Mutating a nanobody against a bacterial DUF1330 protein

The target is a bacterial DUF1330 domain-containing protein: MTYERIMGLNVIDDAEYQKYRAGMEPILNSMGGAFGFDFRVSEVLRSKSADPINRVFTIDFPSEEVMNQFFSHPDYLILKEQYLDHAVNSRTIISMHKKSD

The starting binder is a nanobody, numbered sequentially along its chain: QVQLQESGGGLVQAGGSLRLSCTTSGFTFDKYRLSWFRQAPGEEREFVGEILLAVGATRYADSVKGRFTISRDNAKNTFYLQMNSLKTEDTAVYYCARGDLGIWDYRSPKNYDPWGQGTQVTVSS

Co-folded model of the target and the binder:
């Protein structure tokens, strides 16, 4: 059993976003989490969000508790503040759910 | 073996500047942080600031934010603590130490191994 978050982003600075990913992924992996799918979006045909989405990805966690711990982790927060917040101007949570393996 | 060595300490007048170096060997950067701590006589080691080595993200204690800057020279495996606008309360032995990514209490000295030997900084009024 894992807990999955599906995200849509509007990435406006790819170089800074790549720095965020490089810093956060080892932290994510150390907590048992991992990226699943990761797509650049060629065209949005339908969206419930008014925000643009040019990147869609999934992050899997061992549990919802581990997911909440990861996004509140001190190391994650400095990477968010220094890289993610400047690289992305909107974030859409498409779904969060339990997932059978 | 993993080794850390500080250098650059000395005597400086209040308001002055000093740059400390931490030379590293024996580890790769992707899973680690490097943190600066300081210890005044009779006190516990105090967190000063850190750099997450994979990408260079930095964090500082409130008491030094805006005055101290951590940077890296990848070509020399050397990390710097630039200390500006020094105050007499900055007088301490300064240490660099390695910690794992993913630790929760990054301010606790017990979460770091190895440590350098320390370098004395003395700020006179």
């Amino acid at each position: 059993m894992t807990y999955e978050r599906i995200m849509g982003l509007n990435v406006i600075d790819d170089a800074e976003y790549q720095k965020y990913r490089a810093g956060m992924e080892p932290i994510l992996n150390s907590m048992g989490g991992a990226f699943g799918f990761d797509f650049r979006v060629s065209e949005v045909l339908r969206s419930k969000s008014a925000d643009p989405i040019n990147r869609v990805f999934t992050i899997d966690f061992p549990s919802e508790e581990v997911m909440n711990q990861f996004f509140s982790h001190p190391d994650y927060l400095i990477l968010k503040e220094q890289y993610l917040d400047h690289a992305v101007n909107s974030r859409t949570i498409i779904s969060m759910h339990k997932k059978s393996d | 073996q993993v080794q850390l060595q500080e250098s650059g300490g000395g005597l400086v007048q209040a308001g002055g500047s000093l740059r400390l170096s931490c030379t590293t060997s024996g580890f790769t950067f992707d899973k680690y942080r490097l943190s600066w701590f300081r210890q005044a006589p009779g006190e516990e080691r105090e967190f000063v600031g850190e750099i997450l080595l994979a990408v260079g993200a930095t964090r500082y204690a409130d008491s030094v934010k805006g005055r101290f800057t951590i940077s890296r020279d990848n070509a020399k495996n050397t990390f710097y603590l630039q200390m500006n606008s020094l105050k007499t309360e900055d007088t301490a032995v300064y240490y660099c130490a390695r910690g794992d990514l993913g630790i929760w209490d990054y301010r606790s000295p017990k979460n770091y191994d190895p440590w350098g030997q320390g370098t004395q900084v003395t700020v006179s009024s």

All structures and binding changes here come from a model's predictions for each variant, not from measurements.

What do V55A and A57S do in the binder's CDR2 loop?

Result: Predicted binding is weaker, so the starting design remains the incumbent, the best so far and the base for the next step. A55 keeps the backbone hydrogen bond to target Y83 but loses valine's packing against target A22, G23 and Y83. S57 trades target Y83 for I78 and a hydrogen bond to Q82, which may not repay the lost nonpolar contact.

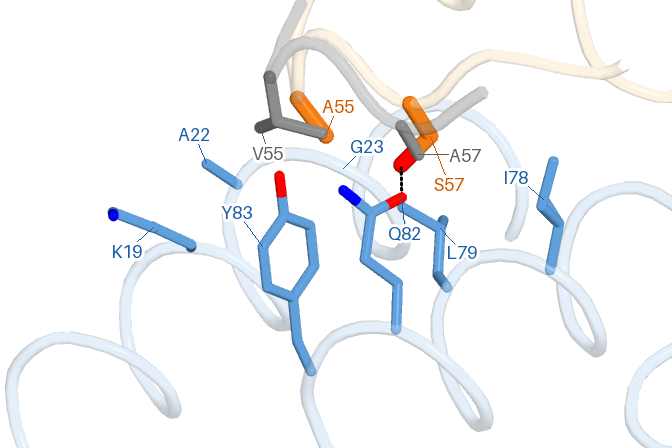
V55A and A57S near target A22, G23, I78, Q82 and Y83, with old side chains gray, new ones orange and target residues blue. Here and below, any dashes link polar atoms that lie close in one sampled model; only those that persist from model to model count as bonds in the text.

How does G56H in CDR2 fare alongside L101F in CDR3?

Result: The modelled interface deteriorates. H56 only grazes target Q82 and Y83, the larger F101 reaches target P26 as well as I27, and binder R59 gains a salt bridge to target D75. These added contacts do not explain the decline.

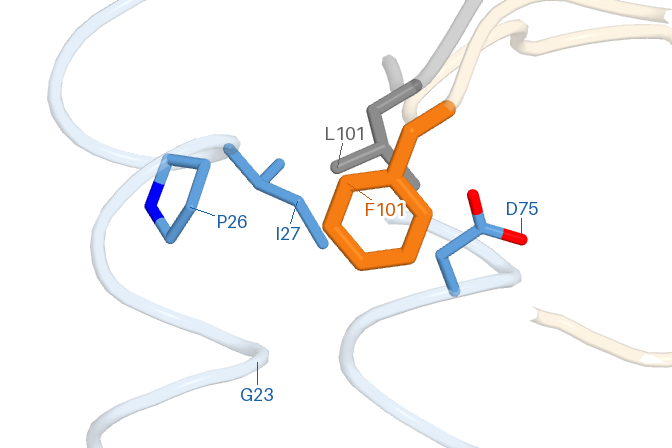
L101F beside target P26 and I27.

What about D30I in CDR1 with I103N in CDR3?

Result: Predicted binding is far weaker. The model cannot place the binder reliably, although D30 had no lasting target contact and I103 only brushed target H73 and D75. Either might support its loop's shape.

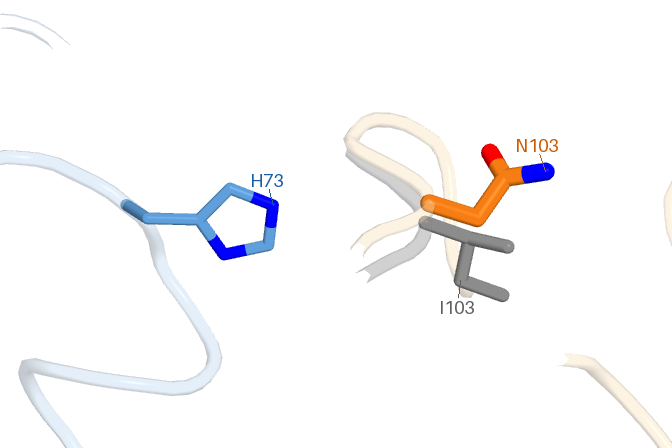
I103N beside target H73.

What happens with I103T and W104S, neighbours in CDR3?

Result: The modelled interface deteriorates sharply, leaving no dependable pose. W104 lay against target Q69, H73 and P74, and a small serine probably cannot replace its broad ring, though I103T may also contribute.

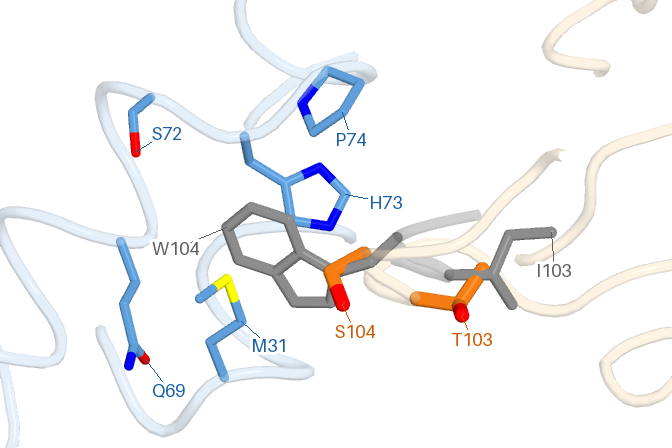
I103T and W104S near target Q69, S72, H73 and P74.

What does G102E do on its own?

Result: Predicted binding is much weaker, and the binder's position becomes uncertain. G102 in CDR3 hydrogen bonded through its backbone to target H73 and D75. That close approach may leave no room for a side chain, or need a backbone shape that favors glycine.

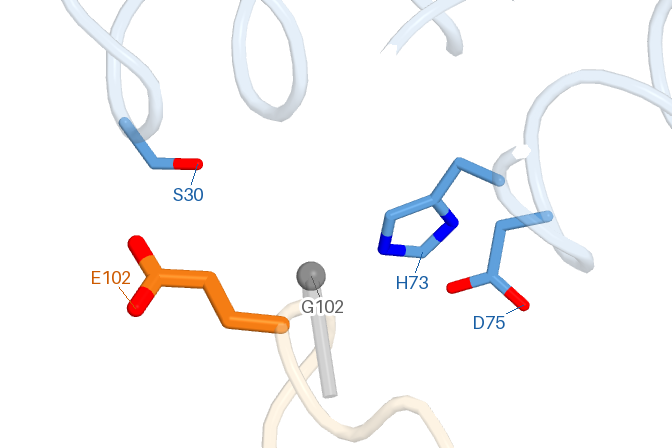
G102E near target S30, H73 and D75.

And G102R together with I103S?

Result: The modelled interface deteriorates severely, with no trustworthy pose. Arginine could in principle pair with target D75, so charge repulsion alone seems an unlikely account of position 102. A need for glycine fits both steps, though I103S clouds this one.

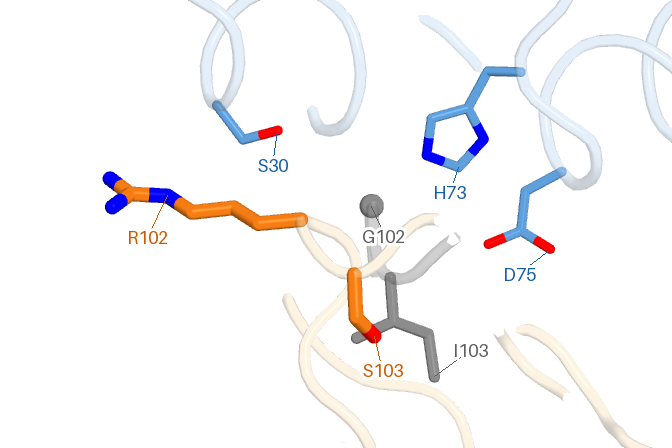
G102R and I103S near target S30, H73 and D75.

How does CDR2 respond to V55L and T58N?

Result: Predicted binding is far weaker, and the model finds no convincing arrangement. V55 sat against target A22, G23 and Y83, while the T58 backbone bonded to target Q82. Leucine may fit valine's space poorly, but the mutations cannot be separated.

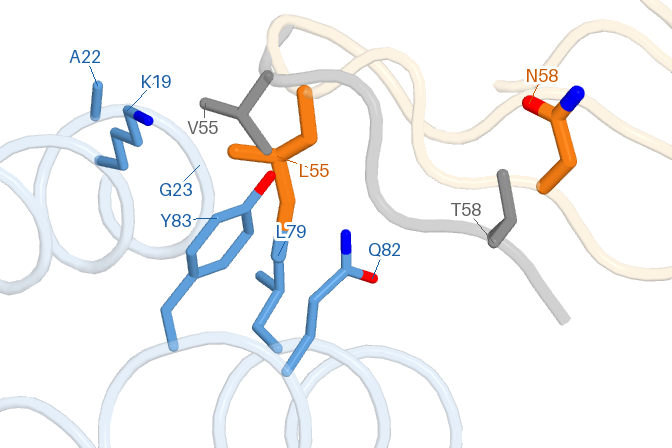
V55L and T58N near target A22, G23, Q82 and Y83.

What comes of A54V, in the same loop?

Result: Predicted binding is stronger, and this variant becomes the incumbent. Alanine made no steady contact, whereas valine lightly touches A22 and G23 on a target helix. Binder R59 also gains a salt bridge to target D75, and binder L101 reaches target P26. The extra nonpolar bulk may help seat the loop.

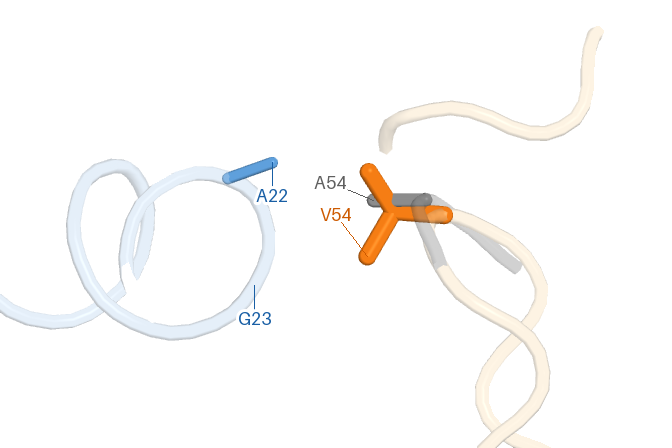
A54V beside target A22 and G23.

What if G56P in CDR2 is combined with D100R in CDR3?

Result: The modelled interface improves, and both mutations carry forward. Where glycine skimmed target Y83, P56 makes a backbone hydrogen bond to it. Binder V55 loses its own bond to Y83 and its contact with target A22, and the R59 salt bridge disappears. Proline may stiffen the loop usefully, but D100R could contribute despite making no steady target contact.

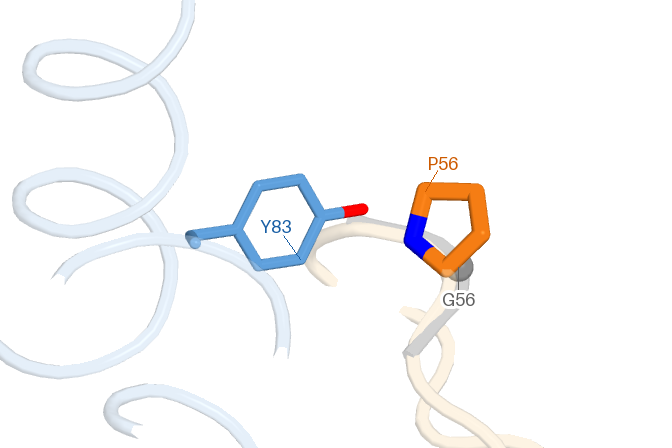
G56P beside target Y83.

Where do A57K and R59S in CDR2 lead?

Result: Predicted binding is much weaker. The pose shifts, with K57 keeping alanine's contact with target I78 and forming a salt bridge to target D75. S59, however, loses arginine's packing against target P74 and I78 and its hydrogen bond to the P74 backbone. A nearby positive charge apparently cannot replace all that.

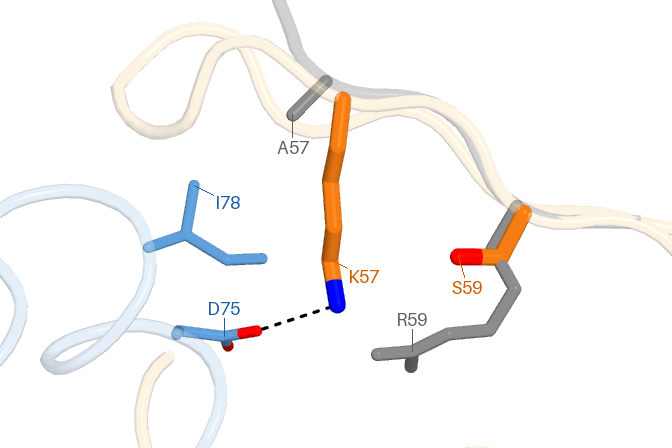
A57K and R59S near target D75 and I78, with the old binder laid onto the new pose.

What follows from T28D in CDR1 with P56G?

Result: The modelled interface deteriorates. Position 28 has no steady target contact either way. G56 loses the bond to target Y83, and binder A57 and L101 let go of target I78 and P26 respectively, although binder V55 and R59 regain their earlier contacts. With R100 still present, this supports a role for proline without isolating it.

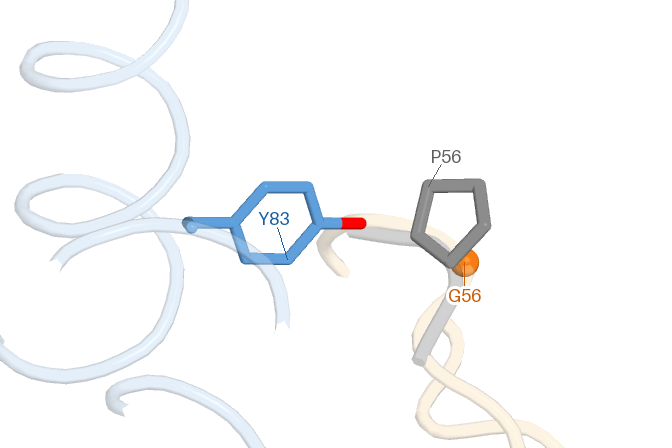
P56G beside target Y83.

How does V55A behave alone?

Result: Predicted binding is weaker. In the incumbent, V55 rests against target K19 and Y83, and alanine keeps only Y83. Binder V54 picks up target A22, while binder L101 loses target P26. Valine's branched side chain seems better able to span this patch.

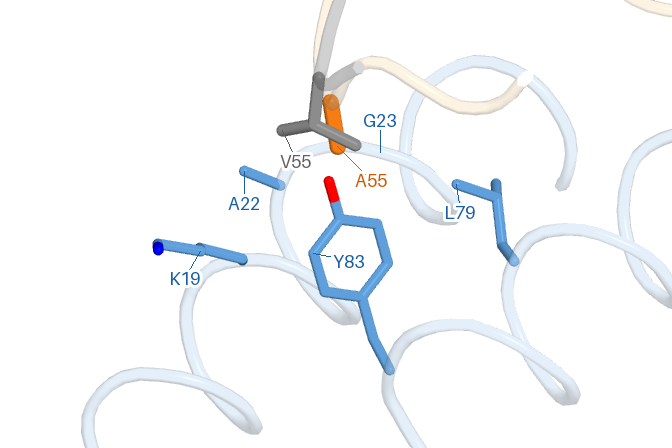
V55A near target K19, A22 and Y83.

What is the effect of R33P in CDR1 with G102Y?

Result: The modelled interface deteriorates greatly, and no reliable pose emerges. Binder R33 had formed a salt bridge with target D75. Losing glycine at 102 is again a plausible cause, though proline could also distort CDR1.

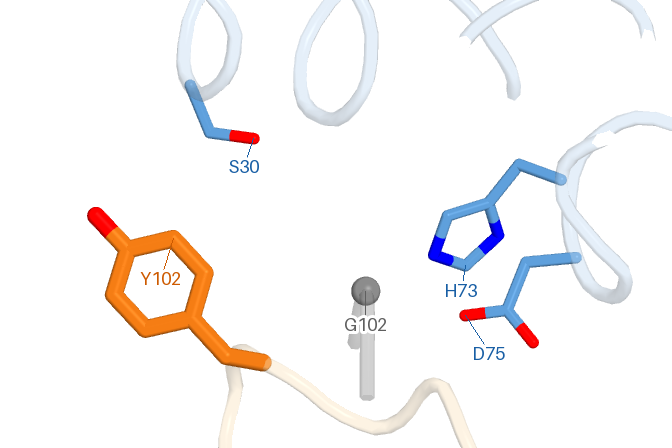
G102Y near target S30, H73 and D75, with the variant laid onto the earlier design's pose.

What about R33V, paired with R107K in CDR3?

Result: Predicted binding is stronger, making this the incumbent. V33 gives up the salt bridge to target D75, and binder R59 takes it over. Binder L52 gains contact with target L79, and binder W104 with target S72. Position 107 has no steady target contact before or after. Removing a competing arginine may let R59 settle, but neither mutation is tested alone.

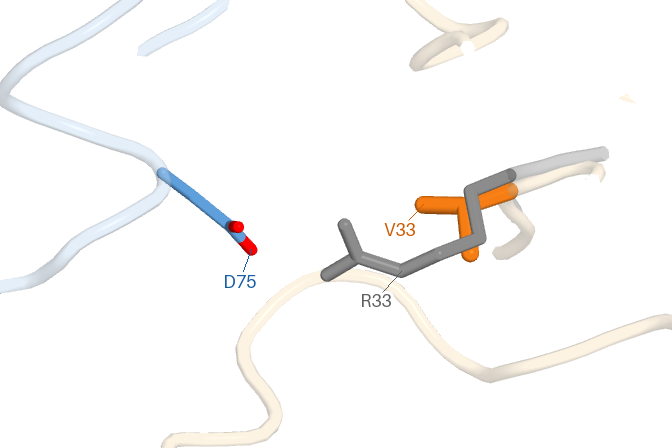
R33V near target D75.

How do R59K in CDR2 and L101T in CDR3 compare with the incumbent?

Result: Predicted binding is far weaker. Lysine retains the salt bridge to target D75 and contact with I78, but loses both the packing and the hydrogen bond at target P74. T101 still meets target I27. Arginine's flat, hydrogen-bonding tip may matter beyond its charge, and polar threonine may suit I27 less than leucine does.

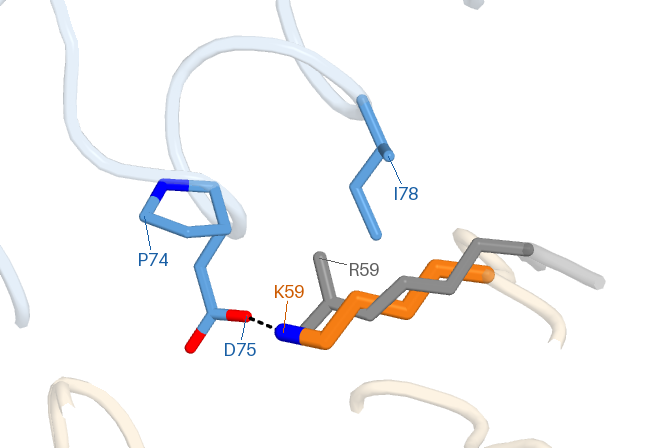
R59K near target P74, D75 and I78.

What do A57S and T58I bring to CDR2?

Result: The modelled interface deteriorates markedly. S57 stays against target I78 and adds hydrogen bonds to its backbone and to target Q82, while I58 loses threonine's backbone bond to Q82. That loss, or the cost of burying a hydroxyl, may outweigh the gains.

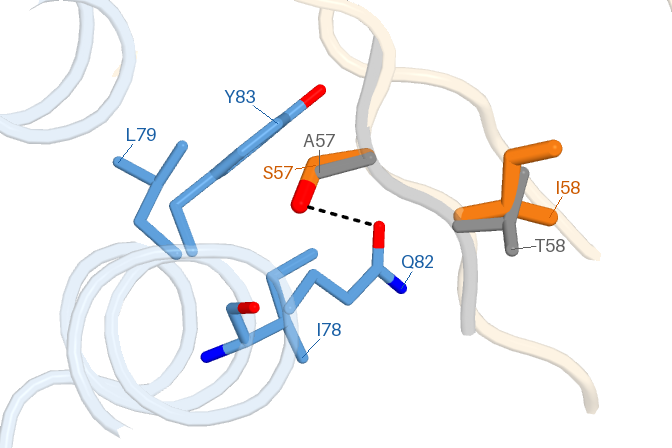
A57S and T58I near target I78, L79, Q82 and Y83.

What happens when CDR2 takes V55M and A57H?

Result: Predicted binding is much weaker, with no credible placement of the binder. V55 lay against target K19 and Y83, and A57 against target I78. Larger side chains may crowd these close contacts.

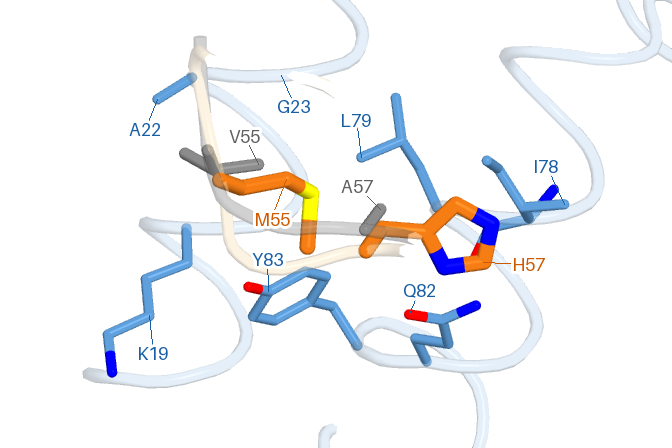
V55M and A57H near target K19, I78 and Y83, with the variant laid onto the earlier design's pose.

The best design overall carries R33V, A54V, G56P, D100R and R107K. Its interface is modelled with confidence, and its predicted binding is far stronger than the starting design's.

Its sequence is: QVQLQESGGGLVQAGGSLRLSCTTSGFTFDKYVLSWFRQAPGEEREFVGEILLVVPATRYADSVKGRFTISRDNAKNTFYLQMNSLKTEDTAVYYCARGRLGIWDYKSPKNYDPWGQGTQVTVSS

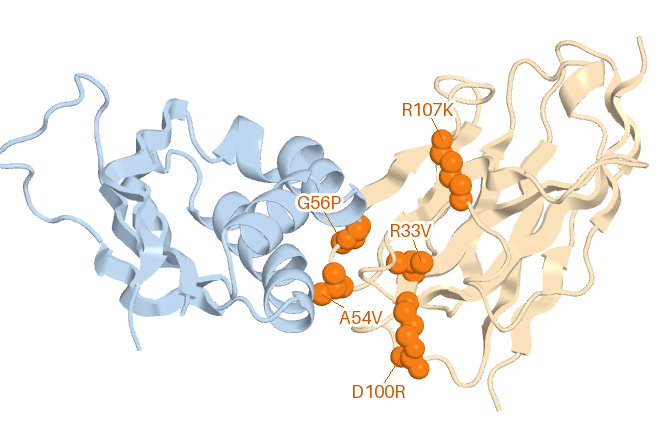
The final complex, with the target pale blue, the binder pale orange and side chains that differ from the start as orange spheres.

Against this target, the predictions favor a compact, largely nonpolar CDR2 lying along the helices. Binder L52 meets target D75, I78 and L79, V54 meets target G23, V55 spans target K19 and Y83, and the small A57 sits against target I78. Binder P56 and T58 supply backbone hydrogen bonds to target Y83 and Q82.

Around target H73, P74 and D75, they favor arginine at binder position 59, combining charge, hydrogen bonding and packing, and glycine at 102 for a close backbone approach. The binder's aromatic W104 and Y106 cover target P74, though Y106 is never varied, and its nonpolar L101 covers target I27. A salt bridge from binder position 33 appears dispensable.

The predictions disfavor replacing binder G102 or shrinking V55, each seen in isolation. Paired mutations also argue, less firmly, against enlarging V55, putting polar or bulky residues at 57, and disturbing T58, R59, L101, I103 or W104. An added hydrogen bond or salt bridge is no guarantee of a better modelled interface.